Side-chain replacements in a minibinder against an M15 family peptidase

The target is a peptidase M15 family protein from the Terrabacteria group.

Target sequence: MSVRTIAPRLIAGAAALAALMGTAATPSATAAPGRAALAQQILATKGIAPATAHVGGRHAASTARQNLVDTAHGKGALTSRWGDRPNRRVALDTRMLNGMLKLRTRYGYRIAVSEIVGGDHSSRSRHYAGLAFDINYINGRHVGSGAPHRNLMAACRKLGATEVLGPGSAGHATHVHCGWPR

Starting minibinder sequence: DLREEIRGYLRYFFQMLHRRHKDEKDPEKMKKRFLSAKKDIVKYFLEEALGLLDVDKKEVEEIFDDIFDNGGDELFEEFYEEFKDEDDFYV

Structure prediction before any mutation:
């Protein structure tokens, strides 16, 4: 699961951000990381495993992993060529990306992320707006088969997610959905 | 227990496959899709979950073979019965 190592970790921080922007004023030392930097951090984080395939369909360009790779390179994440919002480039929300990262770095979960903007979702899904992700594996256990999904769902809520669904909700017997507000 | 984890992954795989093909009304076509996906499922499990589990690849492959060879039809029927009426909102 290696795509691109974020080589300029040595320049992370205010000065590195200013250099990457080229024309921007020097960023504040308290500025939050942008979506590209968050995606880069997620891809470099052991214990977050974004999926490299879709179940029941082939579209490598819209997998959870590719969504993060594209975002890390300043491109919108691509939706799958099926479903209600096909072939759209979507900006991943920084609150959602921060939530994904912090599930690992603050709460210590090891997670498999099954979908971000790709896959098939309801027509008004937060997935298609870059506001949600699905998790099917937590700490070596599958959701619905022993994973601590209630604890992870609570952590998503603490991280600002407002649409948090899992086992016990229709359509969520085998995964957790964490969605941020519009 | 590794067999329990593999069965949980198979259940997830089935739910997502069924959702992807919810317009397929022929259960025999759905069964063919599921059972024929064995090698892909094994590959995805090993590539995605091995970093999260401390498991032996050969043991994983043997468990998948046992499950599909000795009860694949019954497994499909169990999962299909569980999910066949899942037509509610999903996100």
């Amino acid at each position: 699961m290696s795509v691109r190592t974020i080589a300029p970790r040595l320049i992370a921080g205010a000065a590195a951000l200013a250099a990457l922007m080229g024309t921007a004023a020097t960023p504040s030392a308290t500025a939050a990381p942008g979506r590209a930097a968050l995606a880069q951090q997620i891809l470099a984080t052991k214990g977050i495993a974004p999926a490299t395939a879709h179940v029941g369909g082939r579209h490598a360009a819209s997998t959870a992993r590719q969504n993060l790779v594209d975002t890390a390179h300043g491109k919108g994440a691509l939706t799958s060529r099926w479903g209600d919002r096909p072939n759209r480039r979507v900006a991943l929300d920084t609150r959602m990306l921060n939530g994904m990262l912090k599930l690992r770095t603050r709460y210590g979960y090891r997670i498999a992320v099954s979908e971000i903007v790709g896959g098939d979702h309801s027509s008004r899904s937060r997935h298609y707006a870059g506001l949600a992700f699905d998790i099917n594996y937590i700490n070596g256990r599958h959701v619905g088969s022993g994973a601590p999904h209630r604890n992870l769902m609570a952590a998503c809520r603490k991280l600002g997610a407002t649409e948090v669904l899992g086992p016990g909700s229709a359509g969520h017997a085998t995964h957790v959905h964490c969605g941020w507000p519009r | 227990d590794l067999r329990e984890e593999i069965r949980g992954y198979l259940r997830y795989f089935f739910q997502m496959l069924h959702r992807r093909h919810k317009d397929e009304k022929d259960p025999e076509k759905m069964k063919k899709r599921f059972l024929s996906a064995k090698k892909d499922i094994v590959k995805y499990f090993l590539e995605e979950a091995l970093g999260l589990l401390d498991v032996d690849k050969k043991e994983v492959e043997e468990i998948f073979d046992d499950i599909f060879d000795n009860g694949g039809d019954e497994l499909f029927e169990e999962f299909y019965e569980e999910f066949k009426d899942e037509d509610d909102f999903y996100v």

Every structure and every statement about binding here comes from prediction, and none from measurement.

The first mutant changes the binder's aspartate 40 to tyrosine and phenylalanine 83 to serine, which greatly weakens predicted binding relative to the starting design, the initial reference. Beforehand, Asp40 in the second helix only grazes target Arg58, while Phe83 in the fourth rests against target Ala173. The mutant cannot be placed reliably on the target, so its contacts are unknown, and neither replacement can be blamed alone. Both are dropped.

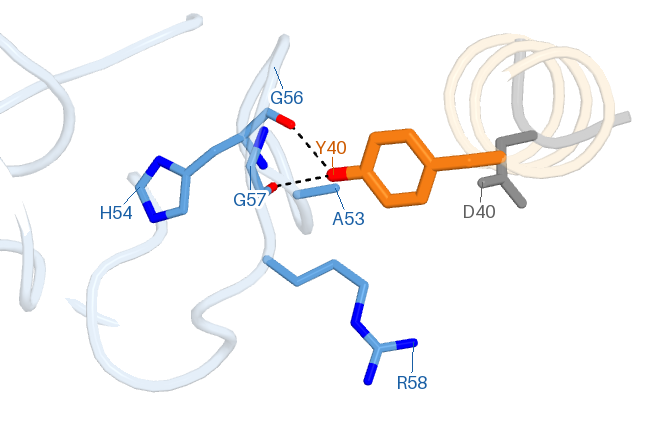
Aspartate 40 to tyrosine, with the old side chain in gray, the new one in orange and target residues, including His54 and Arg58, in blue. Each close-up shows one of several predicted models, with close polar atoms joined by dashes; the discussion ignores those that don't recur across predictions.

The tyrosine 90 to methionine mutation leaves predicted affinity about where it was. In the binder's terminal loop, Tyr90 lies against target Asp120 and His121 and hydrogen bonds to Asp120 and, through its backbone, to Ser122. Methionine gives up the bond to Asp120 but keeps the packing and one backbone bond, which suggests that the tyrosine hydroxyl is dispensable. The reference stays as it is.

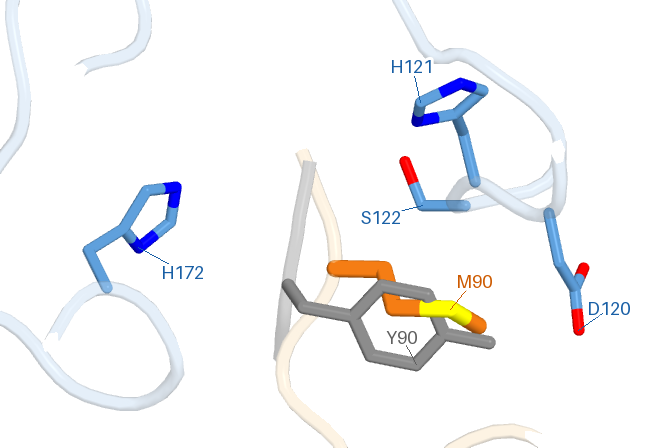
Tyrosine 90 to methionine, beside target Asp120, His121 and Ser122.

With tyrosine 90 changed to histidine, computed affinity roughly matches that of the reference. Histidine retains only the packing against target His121, without the hydrogen bonds to Asp120 and Ser122. Those bonds therefore seem to add little, as is common at an exposed chain end where water competes for them. Tyrosine is retained.

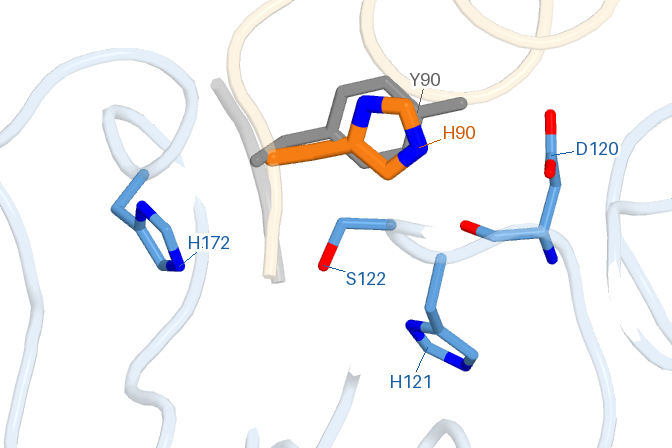
Tyrosine 90 to histidine, with target Asp120, His121, Ser122 and His172.

Introduced together, glutamine 15 to lysine and leucine 53 to lysine give a lower predicted affinity. Gln15, in the binder's first helix, hydrogen bonds to target Gly171 and Thr174, and the loop residue Leu53 sits against target Gly140. Lysine cannot accept hydrogen bonds as an amide does, and it brings a charge where leucine is nonpolar. Either effect could matter, but the mutant has no dependable bound structure to consult, and it is set aside.

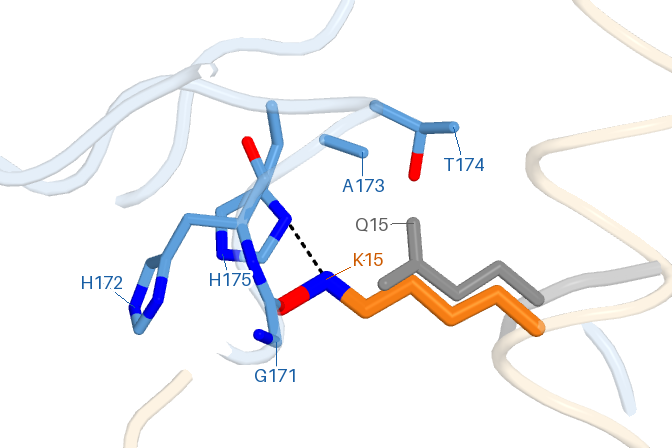
Glutamine 15 to lysine, along the target loop from Gly171 to His175.

Following the replacement of glutamate 48 by asparagine, the target is predicted to be bound better than by the reference. Glu48, in the binder's second helix, makes only glancing contact with target Ala51 and Thr52, whereas asparagine settles against Ala51. A shorter, neutral side chain probably suits this uncharged stretch of loop better than a carboxylate does. This mutant becomes the reference.

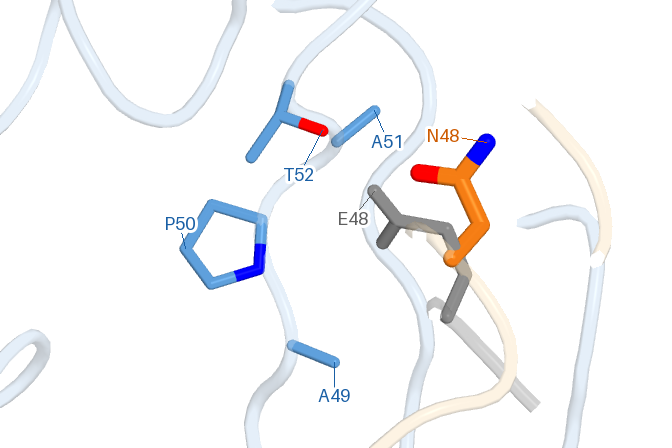
Glutamate 48 to asparagine, next to target Pro50, Ala51 and Thr52.

Changing glutamate 5 to aspartate and tyrosine 9 to phenylalanine, both in the first helix, greatly strengthens modelled binding. Aspartate keeps the salt bridge with target Arg141 but loses a hydrogen bond to the backbone of His142. Phenylalanine stays against target His142 while losing contact with Tyr137. Elsewhere, binder Asn48 gains a hydrogen bond to target Thr52. These modest shifts neither explain so large a gain nor show which replacement supplies it. Both are carried forward.

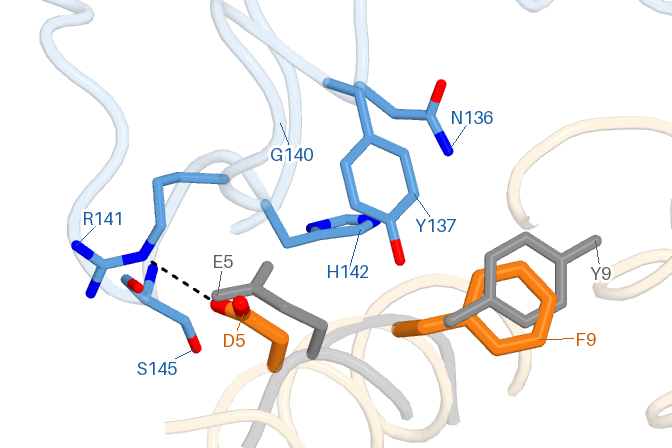
Glutamate 5 to aspartate and tyrosine 9 to phenylalanine, with target Tyr137, Arg141 and His142.

The double mutation of phenylalanine 13 to leucine and phenylalanine 89 to tyrosine severely compromises predicted affinity. Leucine touches target Val55, as the ring before it did. In the binder's terminal loop, Phe89 lies against target Ala170, but tyrosine only brushes Ala170 and Gly171. Looser packing there, a poorer fit of leucine, or both may be responsible. Neither replacement is kept.

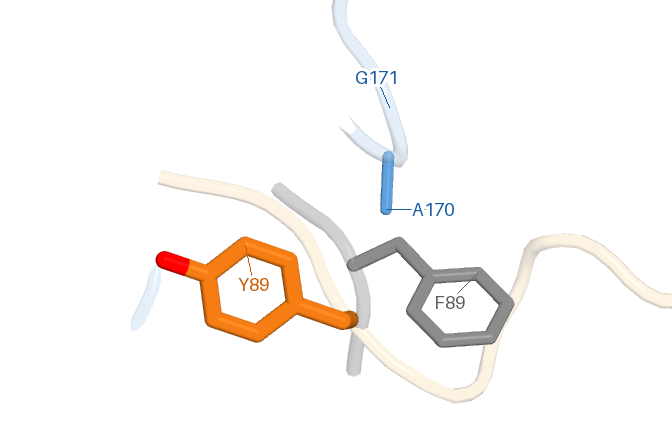
Phenylalanine 89 to tyrosine, near target Ala170 and Gly171.

With arginine 11 changed to serine, computed affinity decreases relative to the reference. The long arginine side chain reaches from the first helix to target Thr174, which serine scarcely meets. Binder Gln15 and Arg19 also lose hydrogen bonds to target Thr174 and Gly171, respectively. New contacts elsewhere, including a salt bridge from binder Glu4 to target Arg141, apparently do not make up for the looser hold on this loop. Arginine stays.

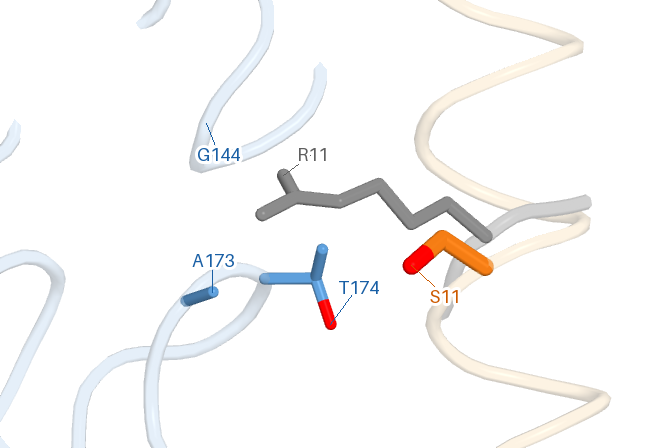
Arginine 11 to serine, with target Gly144, Ala173 and Thr174.

Introduced into the binder's second helix, tyrosine 44 to phenylalanine gives a reduced predicted affinity. Both rings lie against target Ala53 and His54, and phenylalanine reaches Val55 as well. The contacts do not account for the cost of removing the hydroxyl, and the reference keeps its tyrosine.

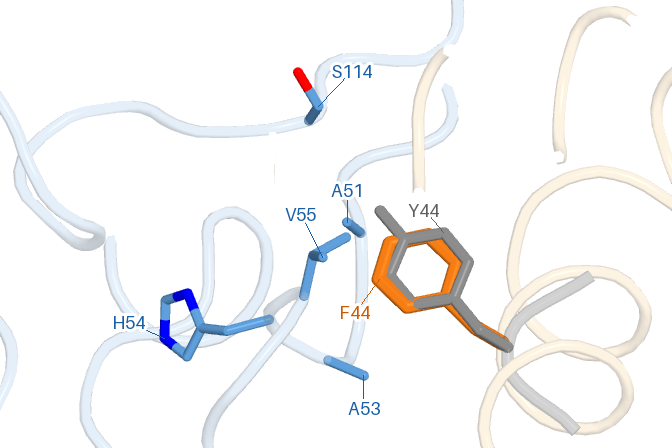
Tyrosine 44 to phenylalanine, beside target Ala53, His54 and Val55.

Following the change of tyrosine 12 to threonine, the target is expected to be bound far more weakly than by the reference. From the first helix, Tyr12 touches target Val55, Asn136, His142 and Thr174, linking segments that are distant in sequence. A small, branched side chain presumably cannot span that space, although the mutant yields no trustworthy complex in which to check. It is discarded.

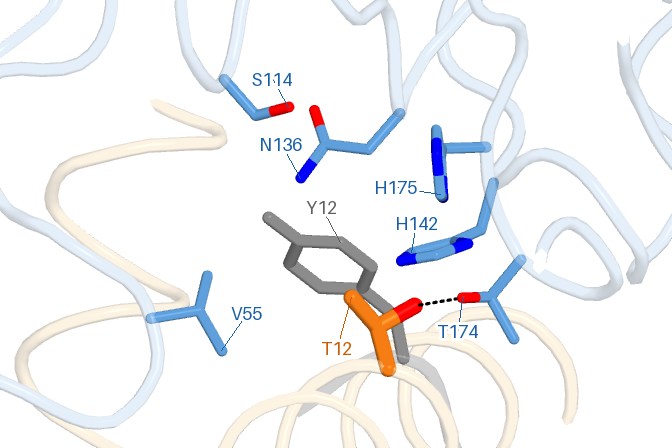
Tyrosine 12 to threonine, among target Val55, Asn136, His142 and Thr174.

Changing tyrosine 12 to isoleucine and asparagine 48 to valine sharply weakens predicted binding. The position of this mutant on the target is also uncertain. Isoleucine is hydrophobic but lacks the reach and flat face of a ring, and valine cannot reproduce the side-chain hydrogen bonding of binder Asn48 with target Thr52. The result fits a need for a large residue at position 12, though the two effects cannot be separated. The reference stands.

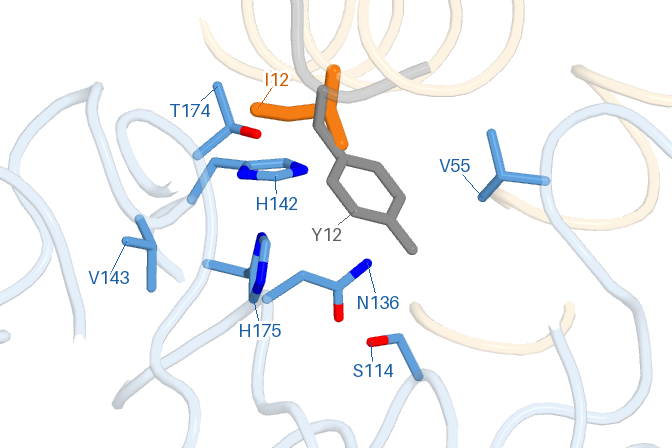
Tyrosine 12 to isoleucine, with target Val55, Ser114, Asn136, His142 and Thr174.

The aspartate 5 to alanine mutation compromises modelled affinity. Alanine loses both the packing and the salt bridge with target Arg141, and makes only a backbone hydrogen bond to target Tyr137. An acidic partner for that arginine thus appears to be worth having, and alanine is not adopted.

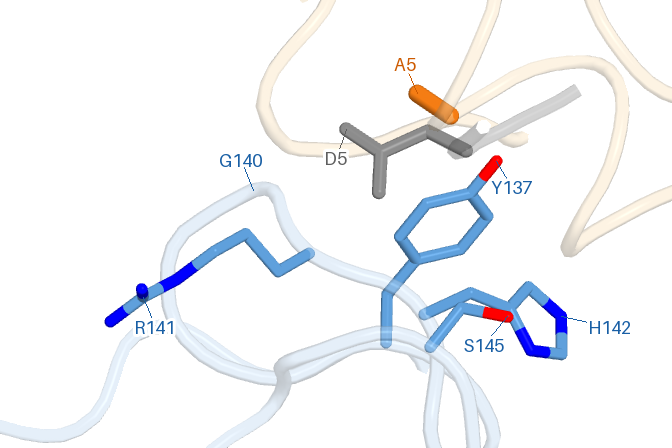
Aspartate 5 to alanine, near target Tyr137, Arg141 and His142.

With glutamine 15 changed to leucine and glutamate 82 to aspartate, predicted affinity falls far below that of the reference. Leucine touches target Gly171 but cannot make glutamine's hydrogen bonds to that residue's backbone and to Thr174. In the binder's fourth helix, shortening Glu82 removes only a marginal contact with target Ala173. The lost hydrogen bonds are a plausible cause, but no mutant tests position 15 alone. Both replacements are dropped.

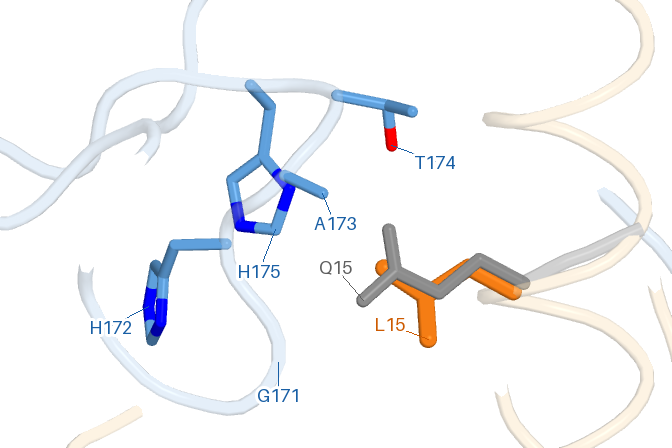
Glutamine 15 to leucine, with target Gly171, His172 and Thr174.

Introduced together, aspartate 5 to glutamate and phenylalanine 13 to isoleucine give an improved computed affinity. Each position keeps its partner, with the restored glutamate pairing with target Arg141 and isoleucine lying against target Val55. The differences appear elsewhere. Binder Arg11 gains a hydrogen bond to the backbone of target Gly144, and binder Tyr44 reaches Val55, while binder Leu52 loses its contacts with target Ala49, Arg110 and Ala112. The helices may be seated a little differently, but neither replacement can be credited alone. The pair enters the reference.

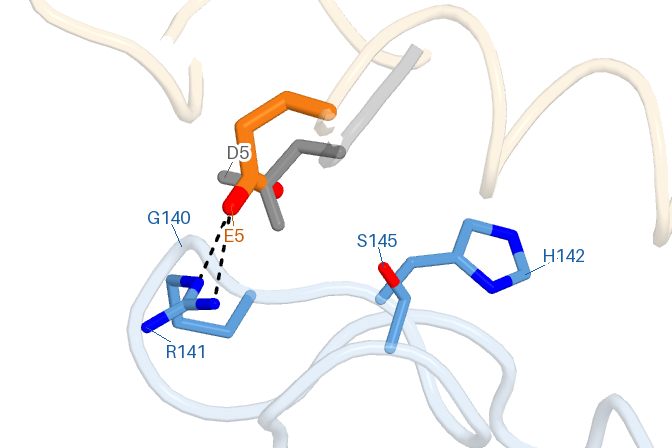
Aspartate 5 to glutamate, beside target Gly140, Arg141 and His142.

Following the change of tyrosine 12 to tryptophan, the target is predicted to be bound more tightly than by the reference. Tryptophan preserves the contacts with target Val55, Asn136, His142 and Thr174 and extends to Ser114, although binder Tyr44 no longer touches Val55. The larger ring probably fills this space more completely, in keeping with the losses seen in mutants carrying threonine or isoleucine here. The replacement is kept.

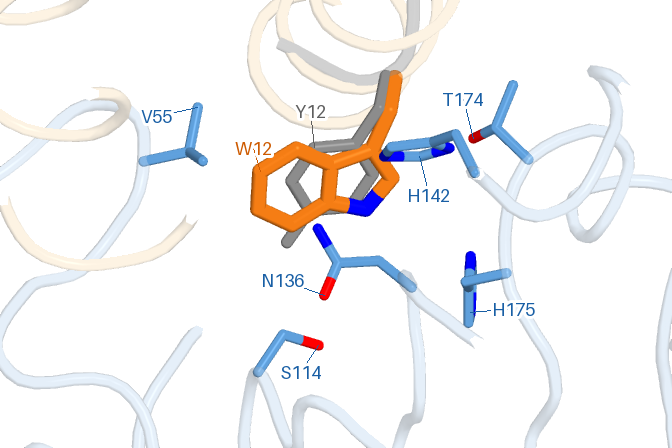
Tyrosine 12 to tryptophan, among target Val55, Ser114, Asn136, His142 and Thr174.

This last mutant is the best of the series and is predicted, with a confidently modelled interface, to bind far better than the starting design. It differs from the start by tyrosine 9 to phenylalanine, tyrosine 12 to tryptophan, phenylalanine 13 to isoleucine and glutamate 48 to asparagine, position 5 having returned to glutamate.

Final minibinder sequence: DLREEIRGFLRWIFQMLHRRHKDEKDPEKMKKRFLSAKKDIVKYFLENALGLLDVDKKEVEEIFDDIFDNGGDELFEEFYEEFKDEDDFYV

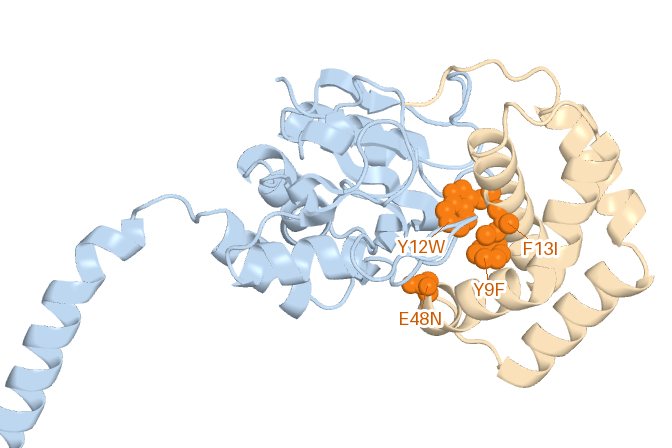
The whole final complex, with the target in pale blue, the binder in pale orange and the side chains that differ from the start as orange spheres.

Against this target, the predictions favor an interface carried mainly by the binder's first helix. At its center they favor a large aromatic residue at position 12, with tryptophan the best of those tried, spanning target Val55, Ser114, Asn136, His142 and Thr174. Around it they favor an acidic residue at position 5 for target Arg141, and arginine at 11 to reach target Gly144 and Thr174. Phenylalanine at 9 against target His142, isoleucine at 13 against target Val55 and glutamine at 15 bonded to target Gly171 and Thr174 also belong to the preferred design, though the evidence for each comes from paired replacements.

In the second helix, the predictions favor tyrosine over phenylalanine at position 44, and a short neutral amide at 48 beside target Ala51 and Thr52. Position 90 in the terminal loop is permissive, accepting methionine or histidine. They disfavor a small side chain at 11 or 12 and loss of the charge at 5. With less certainty, because each was tried only within a double mutant, they also disfavor lysine or leucine at 15, leucine at 13, tyrosine at 40 or 89, and polar replacements for Leu53 and Phe83 of the binder.